Biochemist: The target is a class I adenylate-forming enzyme family protein from Pseudomonadota, possibly just one domain of it: MDANGLLHLRDRTSDMIISGGYNVYPREVEDALITHPAVLEVAVVGLPDDKWVEAVTAVVVLRAGQAATDVELIAHVAAGIASYKKPHRIVFAEAIPKTAVGKLDRKRLKAQLLV

The starting antibody Fv, with its heavy (H:) and light (L:) chains each numbered sequentially, is: VH: QVQLTESGPGLVAPSQSLSITCTVSGFSLSLAVIHWVRQPPGKGLEWLVVIWPGGNTEYNSALKSRLSISKDNSKSQVFLKMNSLQTDDTAMYYCARMVQRSYWGQGTTLTVSS VL: DIELTQSPATLSVTPGDSVSLSCRASQSVSFLLHWYQQKSHESPRLLIKYISTLESGIPSRFSGSGSGTDFTLSINSVETEDFGMYFCQQAYDLDITFGGGTKLEIK

Predicted structure:
């Protein structure tokens, strides 16, 4: 696998979301969301949910001066990949936490969201 | 349908320990994030502790040496223990799911008095 | 600890007035700022999460704004059921803290 593929697989393995009995990989949902012209950054996490076991949640940073609704972004993912992989929720943020080496810190983000 | 119910001793002498139980229904405790929050009479809210589905915990740093949380998923119960009680621990004690899907118990009053 | 300072401590208004409640953090809390309402003898009720997202079932007269360290809860045309305490809460550093509260009372 190329460097993107190898890094992508390692991220998916450590952060895989099991939602409604389906495997959902955060990177795949992130890759679909980042293709939307208003999206600057995105991180996808699974949050505990009474119905789905884990609900797919996307935290989105919009580009300056751009607008997009949660409905619009969810539809964008559903059209681009698969309906069961679409986010159950979009949260808009000004920044997404990073690790010391600059990677997305999904574990910290998940803990911050779960409070 | 979702319900959280706190049960505790009501009145405790100083230097004793508090033990409060939160019994939940309408959702699976094994999938839930549960917090304890207290509120002294006429005052604001003070967060105490959280337990995540996998059993990880975080504690209010000012109170950490006196607090412990545990749960029993099979009984749908979460337990708070606080040691070395003083009169300023007098408060309403709540268990809650806070931000994802917010549900709060009605609270149980603890009075610490001789 | 991240300290949240709410102002004013008390706000006296007539039903129909529009009001803004302030929450200031001692350091940036990013988007991880939430607002609760607590009426007399009731448990807290989440109103707004992640600065500006209304919790399900909360009337649209409530809104939230701000970023980083300065946040505002706004109530457009206060109704009699809105009187009570309002608290902000941060979850940025996971040593979770609440503001001291603003009391909204009838003038």
């Amino acid at each position: 696998m190329d460097a993107n593929g190898l890094l992508h697989l390692r991220d998916r393995t450590s952060d895989m979301i099991i939602s409604g009995g389906y495997n959902v990989y955060p990177r795949e949902v992130e890759d679909a969301l980042i293709t939307h012209p208003a999206v600057l950054e995105v991180a996808v996490v699974g949050l505990p949910d009474d119905k789905w076991v884990e609900a797919v949640t996307a935290v989105v940073v919009l580009r300056a001066g751009q607008a997009a609704t949660d409905v619009e972004l969810i539809a964008h993912v559903a059209a681009g990949i698969a309906s069961y992989k679409k986010p159950h929720r979009i949260v808009f943020a000004e920044a997404i936490p990073k690790t010391a080496v600059g990677k997305l810190d999904r574990k910290r983000l998940k803990a911050q969201l779960l409070v | 349908q979702v319900q959280l119910t706190e049960s505790g001793p009501g009145l405790v002498a100083p230097s004793q320990s508090l033990s409060i139980t939160c019994t939940v229904s309408g959702f699976s405790l094994s999938l839930a994030v549960i917090h304890w929050v207290r509120q002294p009479p006429g005052k604001g809210l003070e967060w105490l502790v959280v337990i995540w589905p996998g059993g990880n915990t975080e504690y209010n740093s000012a109170l950490k040496s006196r607090l412990s949380i545990s749960k029993d998923n099979s009984k749908s119960q979460v337990f708070l223990k606080m040691n070395s009680l003083q009169t300023d621990d007098t408060a309403m004690y709540y268990c809650a799911r806070m931000v994802q899907r917010s549900y709060w118990g009605q609270g149980t009053t603890l009075t610490v008095s001789s | 600890d991240i300290e949240l300072t709410q102002s004013p401590a008390t706000l006296s208004v007539t039903p129909g007035d529009s009001v803004s409640l302030s929450c200031r953090a001692s350091q940036s809390v990013s988007f991880l700022l939430h607002w609760y309402q607590q009426k007399s003898h009731e448990s807290p009720r989440l109103l707004i999460k992640y600065i500006s997202t209304l919790e399900s079932g909360i009337p649209s007269r409530f809104s939230g704004s701000g970023s980083g360290t300065d946040f505002t809860l706004s109530i457009n045309s206060v109704e009699t059921e809105d009187f009570g305490m309002y608290f902000c809460q941060q979850a940025y550093d996971l040593d979770i803290t609440f503001g001291g509260g603003t009391k909204l009372e009838i003038k």

Structural biologist: All structures and outcomes here are computed predictions, untested by experiment.

Biochemist: Take L:phenylalanine 31 to methionine, L:leucine 32 to glutamate and L:aspartate 93 to tyrosine together. Stronger binder, weaker binder or no change?

Structural biologist: A much weaker binder, as predicted. Residues without a prefix are the target's: in CDR-L1, L:Phe31 normally covers Val59, Val91, Ala93, Leu109 and Leu113, while L:Leu32 meets Gln112. L:Asp93 has no steady partner. The variant cannot be placed reliably. Charge beside that greasy patch might hurt, but the edits are inseparable.

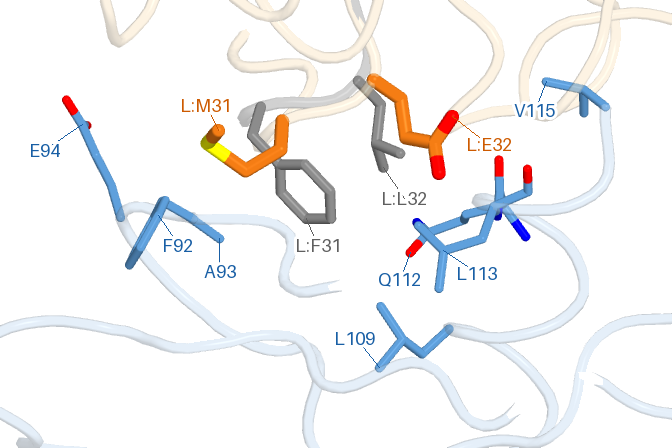
L:Phenylalanine 31 to methionine and L:leucine 32 to glutamate, overlaid on the earlier pose near Leu109, Gln112 and Leu113, with old side chains gray, new ones orange and target residues blue. Each close-up shows one of several predicted models, with close polar atoms joined by dashes; the text follows the consensus of the predictions, so the two can differ.

Biochemist: What's the verdict on L:histidine 34 to isoleucine?

Structural biologist: Unfavourable, with weaker predicted binding. This CDR-L1 histidine only grazes Val115, and isoleucine makes no lasting target contact. So small a loss hardly explains the result.

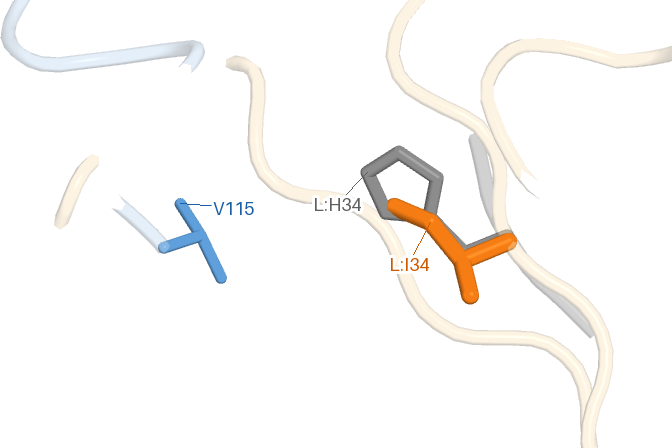
L:Histidine 34 to isoleucine, with Val115.

Biochemist: Does H:tryptophan 52 to leucine leave binding unchanged?

Structural biologist: No, predicted binding goes up, making this the best design so far. The CDR-H2 tryptophan lies against Leu114, whereas leucine just brushes Val115. However, H:His35 gains a hydrogen bond to Val115's backbone and H:Val50 packs against that residue, although H:Val99 loses its backbone bond there. Less bulk perhaps lets the target's tail settle better.

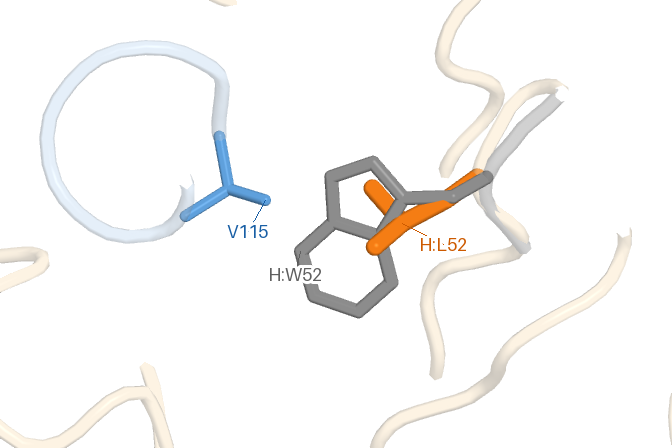
H:Tryptophan 52 to leucine near Val115, with the old binder overlaid on the new pose.

Biochemist: Where does L:phenylalanine 31 to leucine alone fall: stronger, weaker or the same?

Structural biologist: Far weaker, by prediction. Leucine keeps Val91 and Ala93 but loses Val59 and Leu113. The new H:His35 and H:Val50 contacts also go, despite gains at Leu7 and Leu47. The patch seems to need a ring's broad surface as well as hydrophobicity.

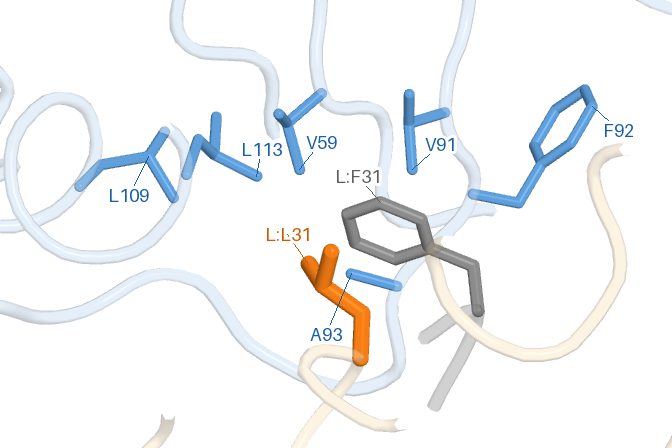
L:Phenylalanine 31 to leucine among Val59, Val91, Ala93 and Leu113.

Biochemist: How do you judge L:tyrosine 50 to histidine?

Structural biologist: Neutral, with expected binding about the same. In CDR-L2, tyrosine touches Leu113 and hydrogen-bonds to its backbone; the shorter histidine rests on Val91 instead. H:Pro53 gains Pro48, while H:Arg101 loses its salt bridge to Asp50. The exchanges may cancel, and tyrosine stays.

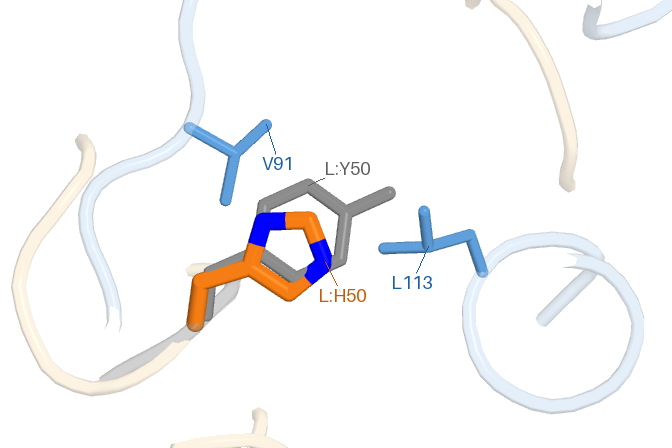
L:Tyrosine 50 to histidine near Val91 and Leu113, with the old binder overlaid on the new pose.

Biochemist: Is binding unchanged by L:leucine 32 to tyrosine?

Structural biologist: Yes, essentially unchanged in the prediction. Tyrosine keeps leucine's packing on Gln112 and Leu113 and adds a hydrogen bond to Gln112. But the pose shifts, and H:Val50 and H:Val99 come off Val115, possibly offsetting the gain. Leucine remains.

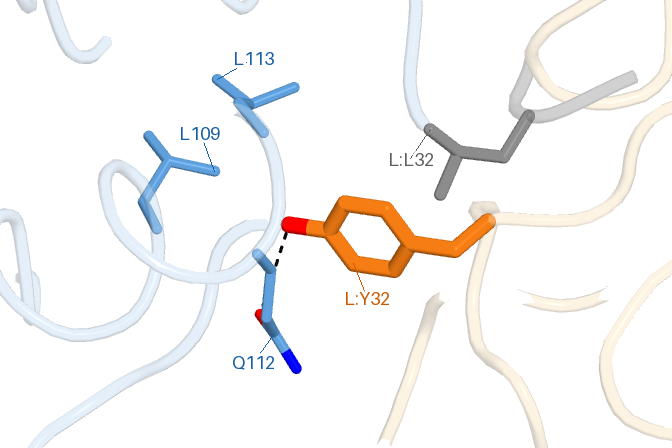
L:Leucine 32 to tyrosine beside Leu109, Gln112 and Leu113.

Biochemist: Sort H:valine 33 to leucine: stronger, weaker or no change?

Structural biologist: A weaker predicted binder. This CDR-H1 valine sits against Leu114, and leucine reaches Pro48 too. Yet the binder moves, breaking hydrogen bonds from L:Tyr50 to Leu113's backbone and from L:Tyr92's backbone to Gln112. The extra length may push the light chain out of register.

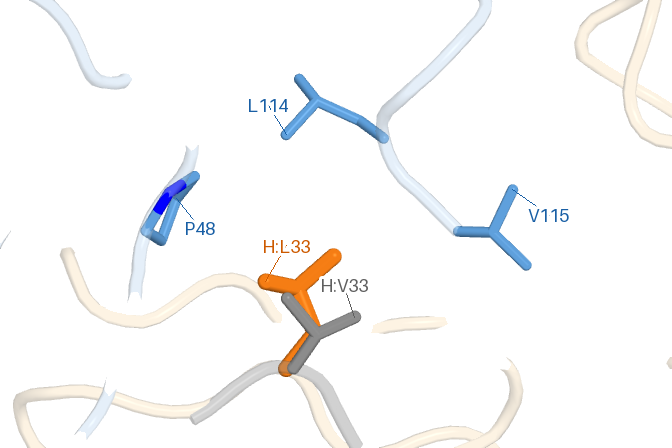
H:Valine 33 to leucine near Pro48 and Leu114, with the old binder overlaid on the new pose.

Biochemist: What's the verdict on H:leucine 52 to tryptophan, H:glutamine 100 to threonine and L:alanine 91 to serine?

Structural biologist: Unfavourable: modelled binding weakens. The restored tryptophan contacts Ala111 and Leu114. In CDR-H3, threonine trades glutamine's hydrogen bond to Leu113's backbone for bonds to Val115's. In CDR-L3, serine bonds to Gln112's backbone, where alanine only skims the target. But H:His35's bond and H:Val50's packing at Val115 vanish, consistent with undoing the earlier leucine edit, though any of the three could contribute.

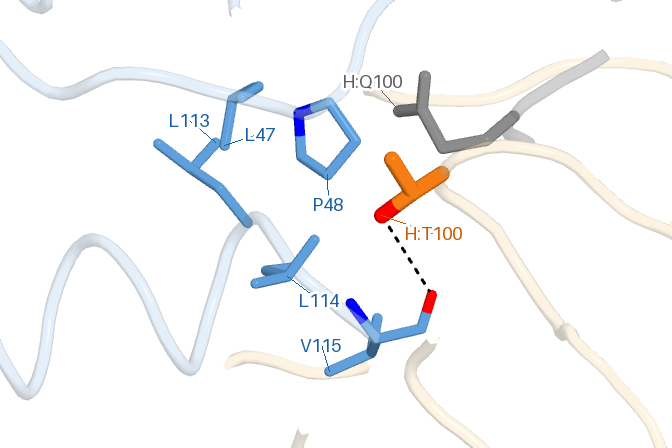
H:Glutamine 100 to threonine, with Pro48, Leu113, Leu114 and Val115.

Biochemist: Does L:aspartate 93 to proline leave binding where it is?

Structural biologist: Yes, about level in the prediction, so aspartate stays. It only brushes Arg108 from CDR-L3, and proline has no stable partner. H:His35 and H:Val50 lose Val115 while L:Thr53 gains Arg89, so those heavy-chain contacts cannot be the whole story.

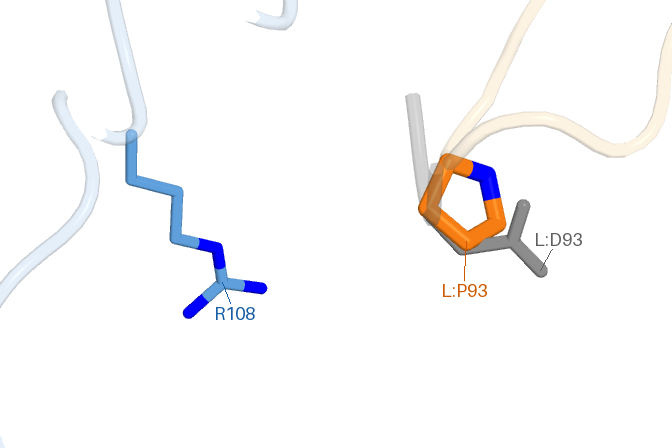
L:Aspartate 93 to proline, with Arg108.

Biochemist: Which bin for L:leucine 32 to glutamine: stronger, weaker or unchanged?

Structural biologist: Much weaker, as computed. Glutamine adds a hydrogen bond to Gln112's backbone but gives up Leu113, and L:Tyr50 loses its bond there too. A polar amide seems a poor substitute for hydrophobic cover on this target helix.

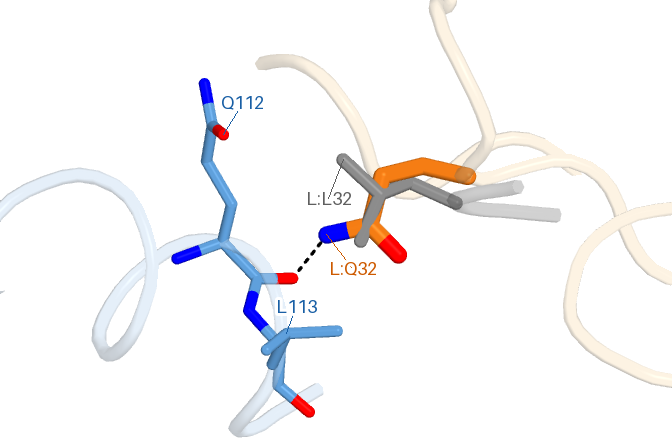
L:Leucine 32 to glutamine beside Gln112 and Leu113.

Biochemist: Your verdict on L:phenylalanine 31 to leucine, L:leucine 32 to valine and L:threonine 53 to serine?

Structural biologist: Unfavourable, with lower predicted affinity. The pose shifts, and this time leucine keeps the ring's partners, but valine loses Leu113. Serine drops threonine's faint CDR-L2 contact with Arg89. Smaller side chains may fill the interface less well, though no single edit can be blamed.

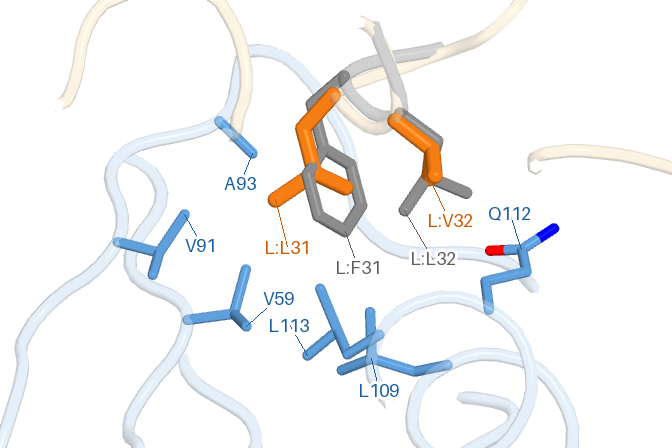
L:Phenylalanine 31 to leucine and L:leucine 32 to valine near Val91, Gln112 and Leu113, with the old binder overlaid on the new pose.

Biochemist: Does binding stay the same with L:leucine 32 to phenylalanine?

Structural biologist: No, predicted binding rises, and this becomes the best design so far. The ring retains Gln112 and Leu113 and extends to Pro97 and Leu109, although H:Arg101 loses Asp50. Wider nonpolar coverage probably helps. Tyrosine brought no gain here, perhaps because its hydroxyl favors a different placement.

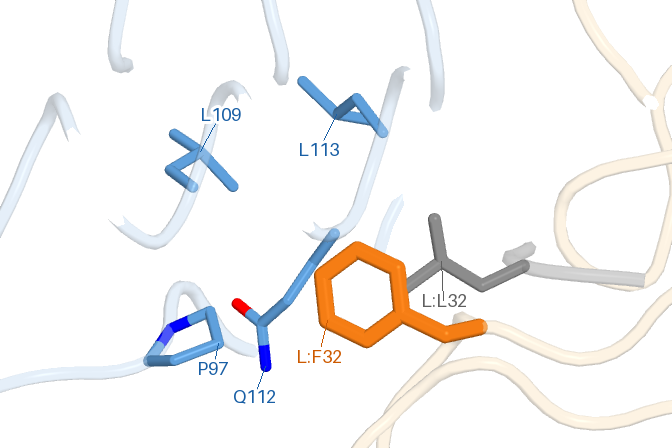
L:Leucine 32 to phenylalanine among Pro97, Leu109, Gln112 and Leu113.

Biochemist: Stronger, weaker or no change for H:glutamine 100 to methionine?

Structural biologist: Weaker, in the prediction. Glutamine packs against Leu114 and hydrogen-bonds to Leu113's backbone. Methionine cannot replace that bond and lies on Leu47 and Arg89 instead, while H:Val50 and H:Val99 lose Val115. Its new packing apparently does not repay those losses.

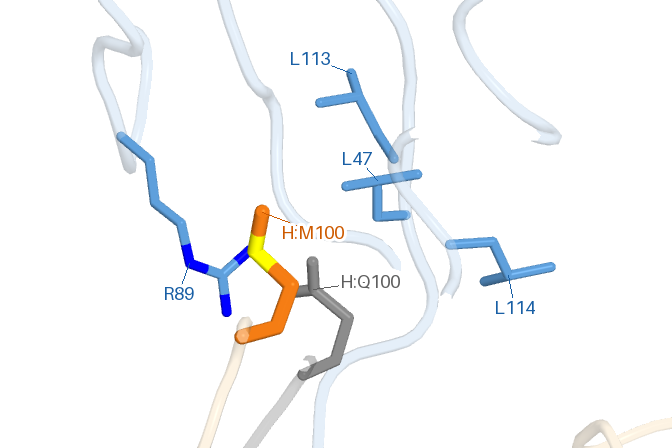
H:Glutamine 100 to methionine, with Leu47, Arg89, Leu113 and Leu114.

Biochemist: What's the verdict on L:aspartate 93 to tryptophan?

Structural biologist: Very unfavourable, with far weaker predicted binding. Instead of grazing Arg108, the large ring meets Asn4, Gly5 and Leu6. Meanwhile L:Phe32 loses Leu109, and H:Val50 and H:Val99 lose Val115. Since proline is tolerated, bulk looks a likelier cause than the missing charge.

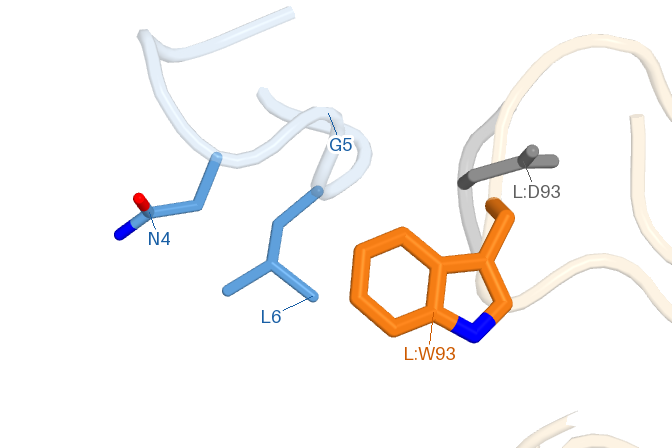
L:Aspartate 93 to tryptophan near Asn4, Gly5 and Leu6, with the old binder overlaid on the new pose.

Biochemist: Do H:phenylalanine 27 to leucine, L:serine 30 to asparagine and L:tyrosine 92 to leucine leave binding unchanged?

Structural biologist: No, expected binding falls sharply. H:Leu27 loses a marginal CDR-H1 contact with Asp50. L:Asn30 bonds to the backbone of Glu94 and Ala95, which serine only skims. L:Leu92 keeps its backbone bond to Gln112 but loses the one to Arg108. H:His35's bond to Val115 and L:Phe32's contact with Leu109 also go. New bonds at the rim seemingly cannot compensate, whichever edit is responsible.

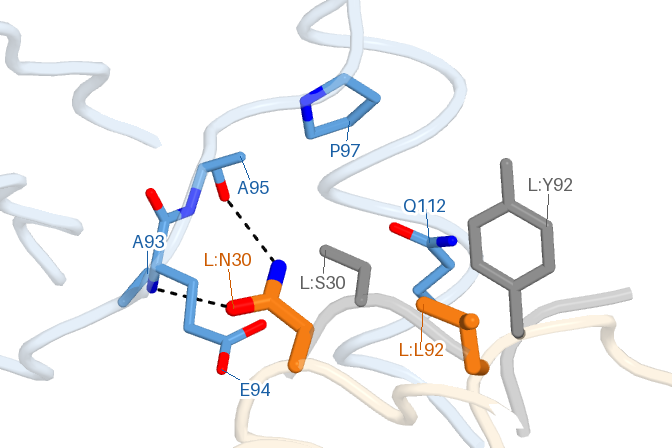
L:Serine 30 to asparagine and L:tyrosine 92 to leucine, with Glu94, Ala95 and Gln112.

Biochemist: Sort L:phenylalanine 31 to leucine, L:tyrosine 50 to histidine and L:tyrosine 92 to valine: stronger, weaker or the same?

Structural biologist: Far weaker, by prediction. The original residues cover the Val91 and Leu113 patch and bond to Arg108, Gln112 and Leu113. The variant has no dependable placement to compare. The L:Phe31 edit was costly alone, making it a suspect, but the others may add to it.

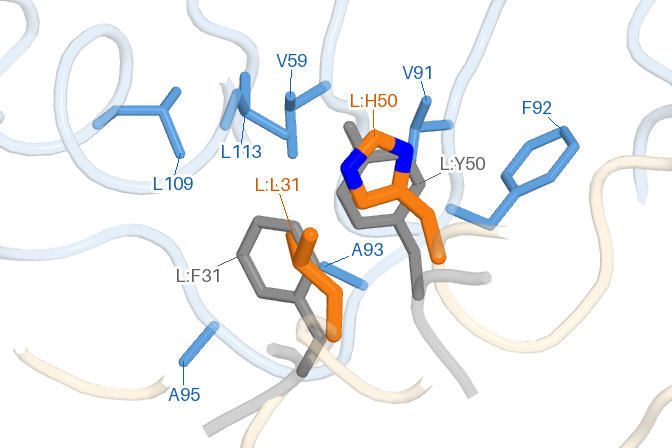
L:Phenylalanine 31 to leucine and L:tyrosine 50 to histidine, with Val59, Val91 and Leu113.

Biochemist: And the verdict on H:valine 99 to arginine, H:glutamine 100 to phenylalanine and L:threonine 53 to glutamine?

Structural biologist: Favourable: predicted binding improves, and all three are kept. Arginine retains valine's contact with Val115 and adds Leu114. Phenylalanine gives up Leu114 and the bond to Leu113 to lie on Leu47 and Arg89. L:Gln53 brushes Ile90, Val91 and Phe92, where threonine has no steady contact. Methionine reached the same partners as H:Phe100 and fared worse, so perhaps a flat ring fits better, or H:Arg99 makes up for the loss at Leu114. No edit earns the credit alone.

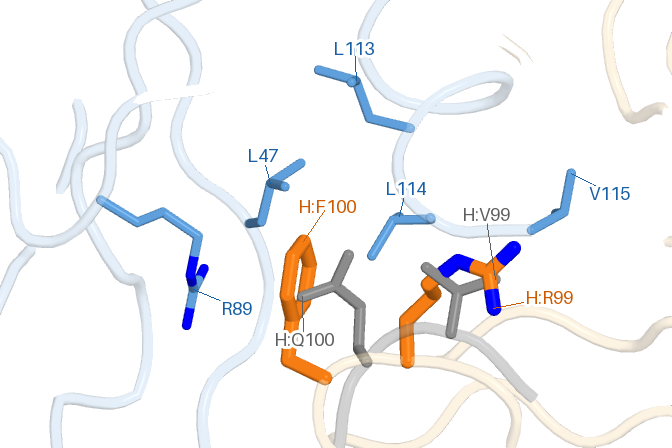
H:Glutamine 100 to phenylalanine and H:valine 99 to arginine, with Leu47, Arg89, Leu114 and Val115.

Biochemist: Which design is best overall?

Structural biologist: That one, carrying H:Leu52, H:Arg99, H:Phe100, L:Phe32 and L:Gln53. It has a confidently modelled interface and is predicted to bind far better than the start: VH: QVQLTESGPGLVAPSQSLSITCTVSGFSLSLAVIHWVRQPPGKGLEWLVVILPGGNTEYNSALKSRLSISKDNSKSQVFLKMNSLQTDDTAMYYCARMRFRSYWGQGTTLTVSS VL: DIELTQSPATLSVTPGDSVSLSCRASQSVSFFLHWYQQKSHESPRLLIKYISQLESGIPSRFSGSGSGTDFTLSINSVETEDFGMYFCQQAYDLDITFGGGTKLEIK

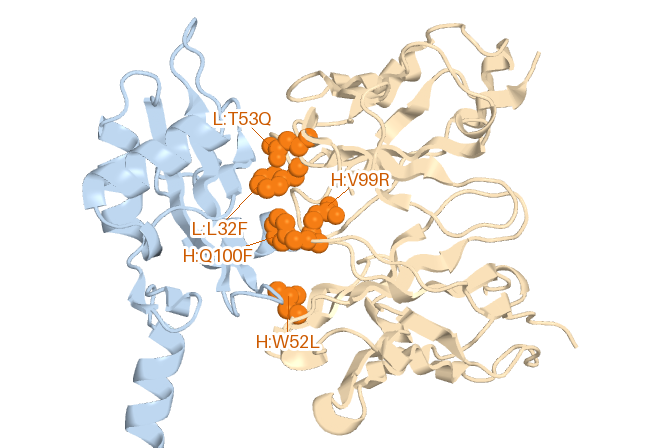
The final complex, with the target pale blue, the binder pale orange and side chains that differ from the start as orange spheres.

Biochemist: So what does this target want from a binder?

Structural biologist: The predictions favor nonpolar rings at L:31 and L:32, covering Val59, Val91, Ala93, Pro97, Leu109 and Leu113. They favor enclosing the tail, Leu114 and Val115, with compact H:Val33, H:Val50, L:Ala91 and L:Ile96, and leucine over tryptophan at H:52. The long H:Arg99 and aromatic H:Phe100 are supported only as a package with L:Gln53.

Polar anchors complete the modelled interface: H:Arg97 pairs with Asp50, H:His35 bonds to Val115's backbone, and L:Tyr92's backbone holds Arg108 and Gln112. L:Tyr50 bonds to Leu113's backbone, though histidine is tolerated there.

The predictions argue against shrinking L:31, putting glutamine at L:32, swapping L:His34 for isoleucine or H:Gln100 for methionine, and adding bulk at H:33 or L:93. Extra hydrogen bonds or outlying contacts tend not to pay when the central packing suffers.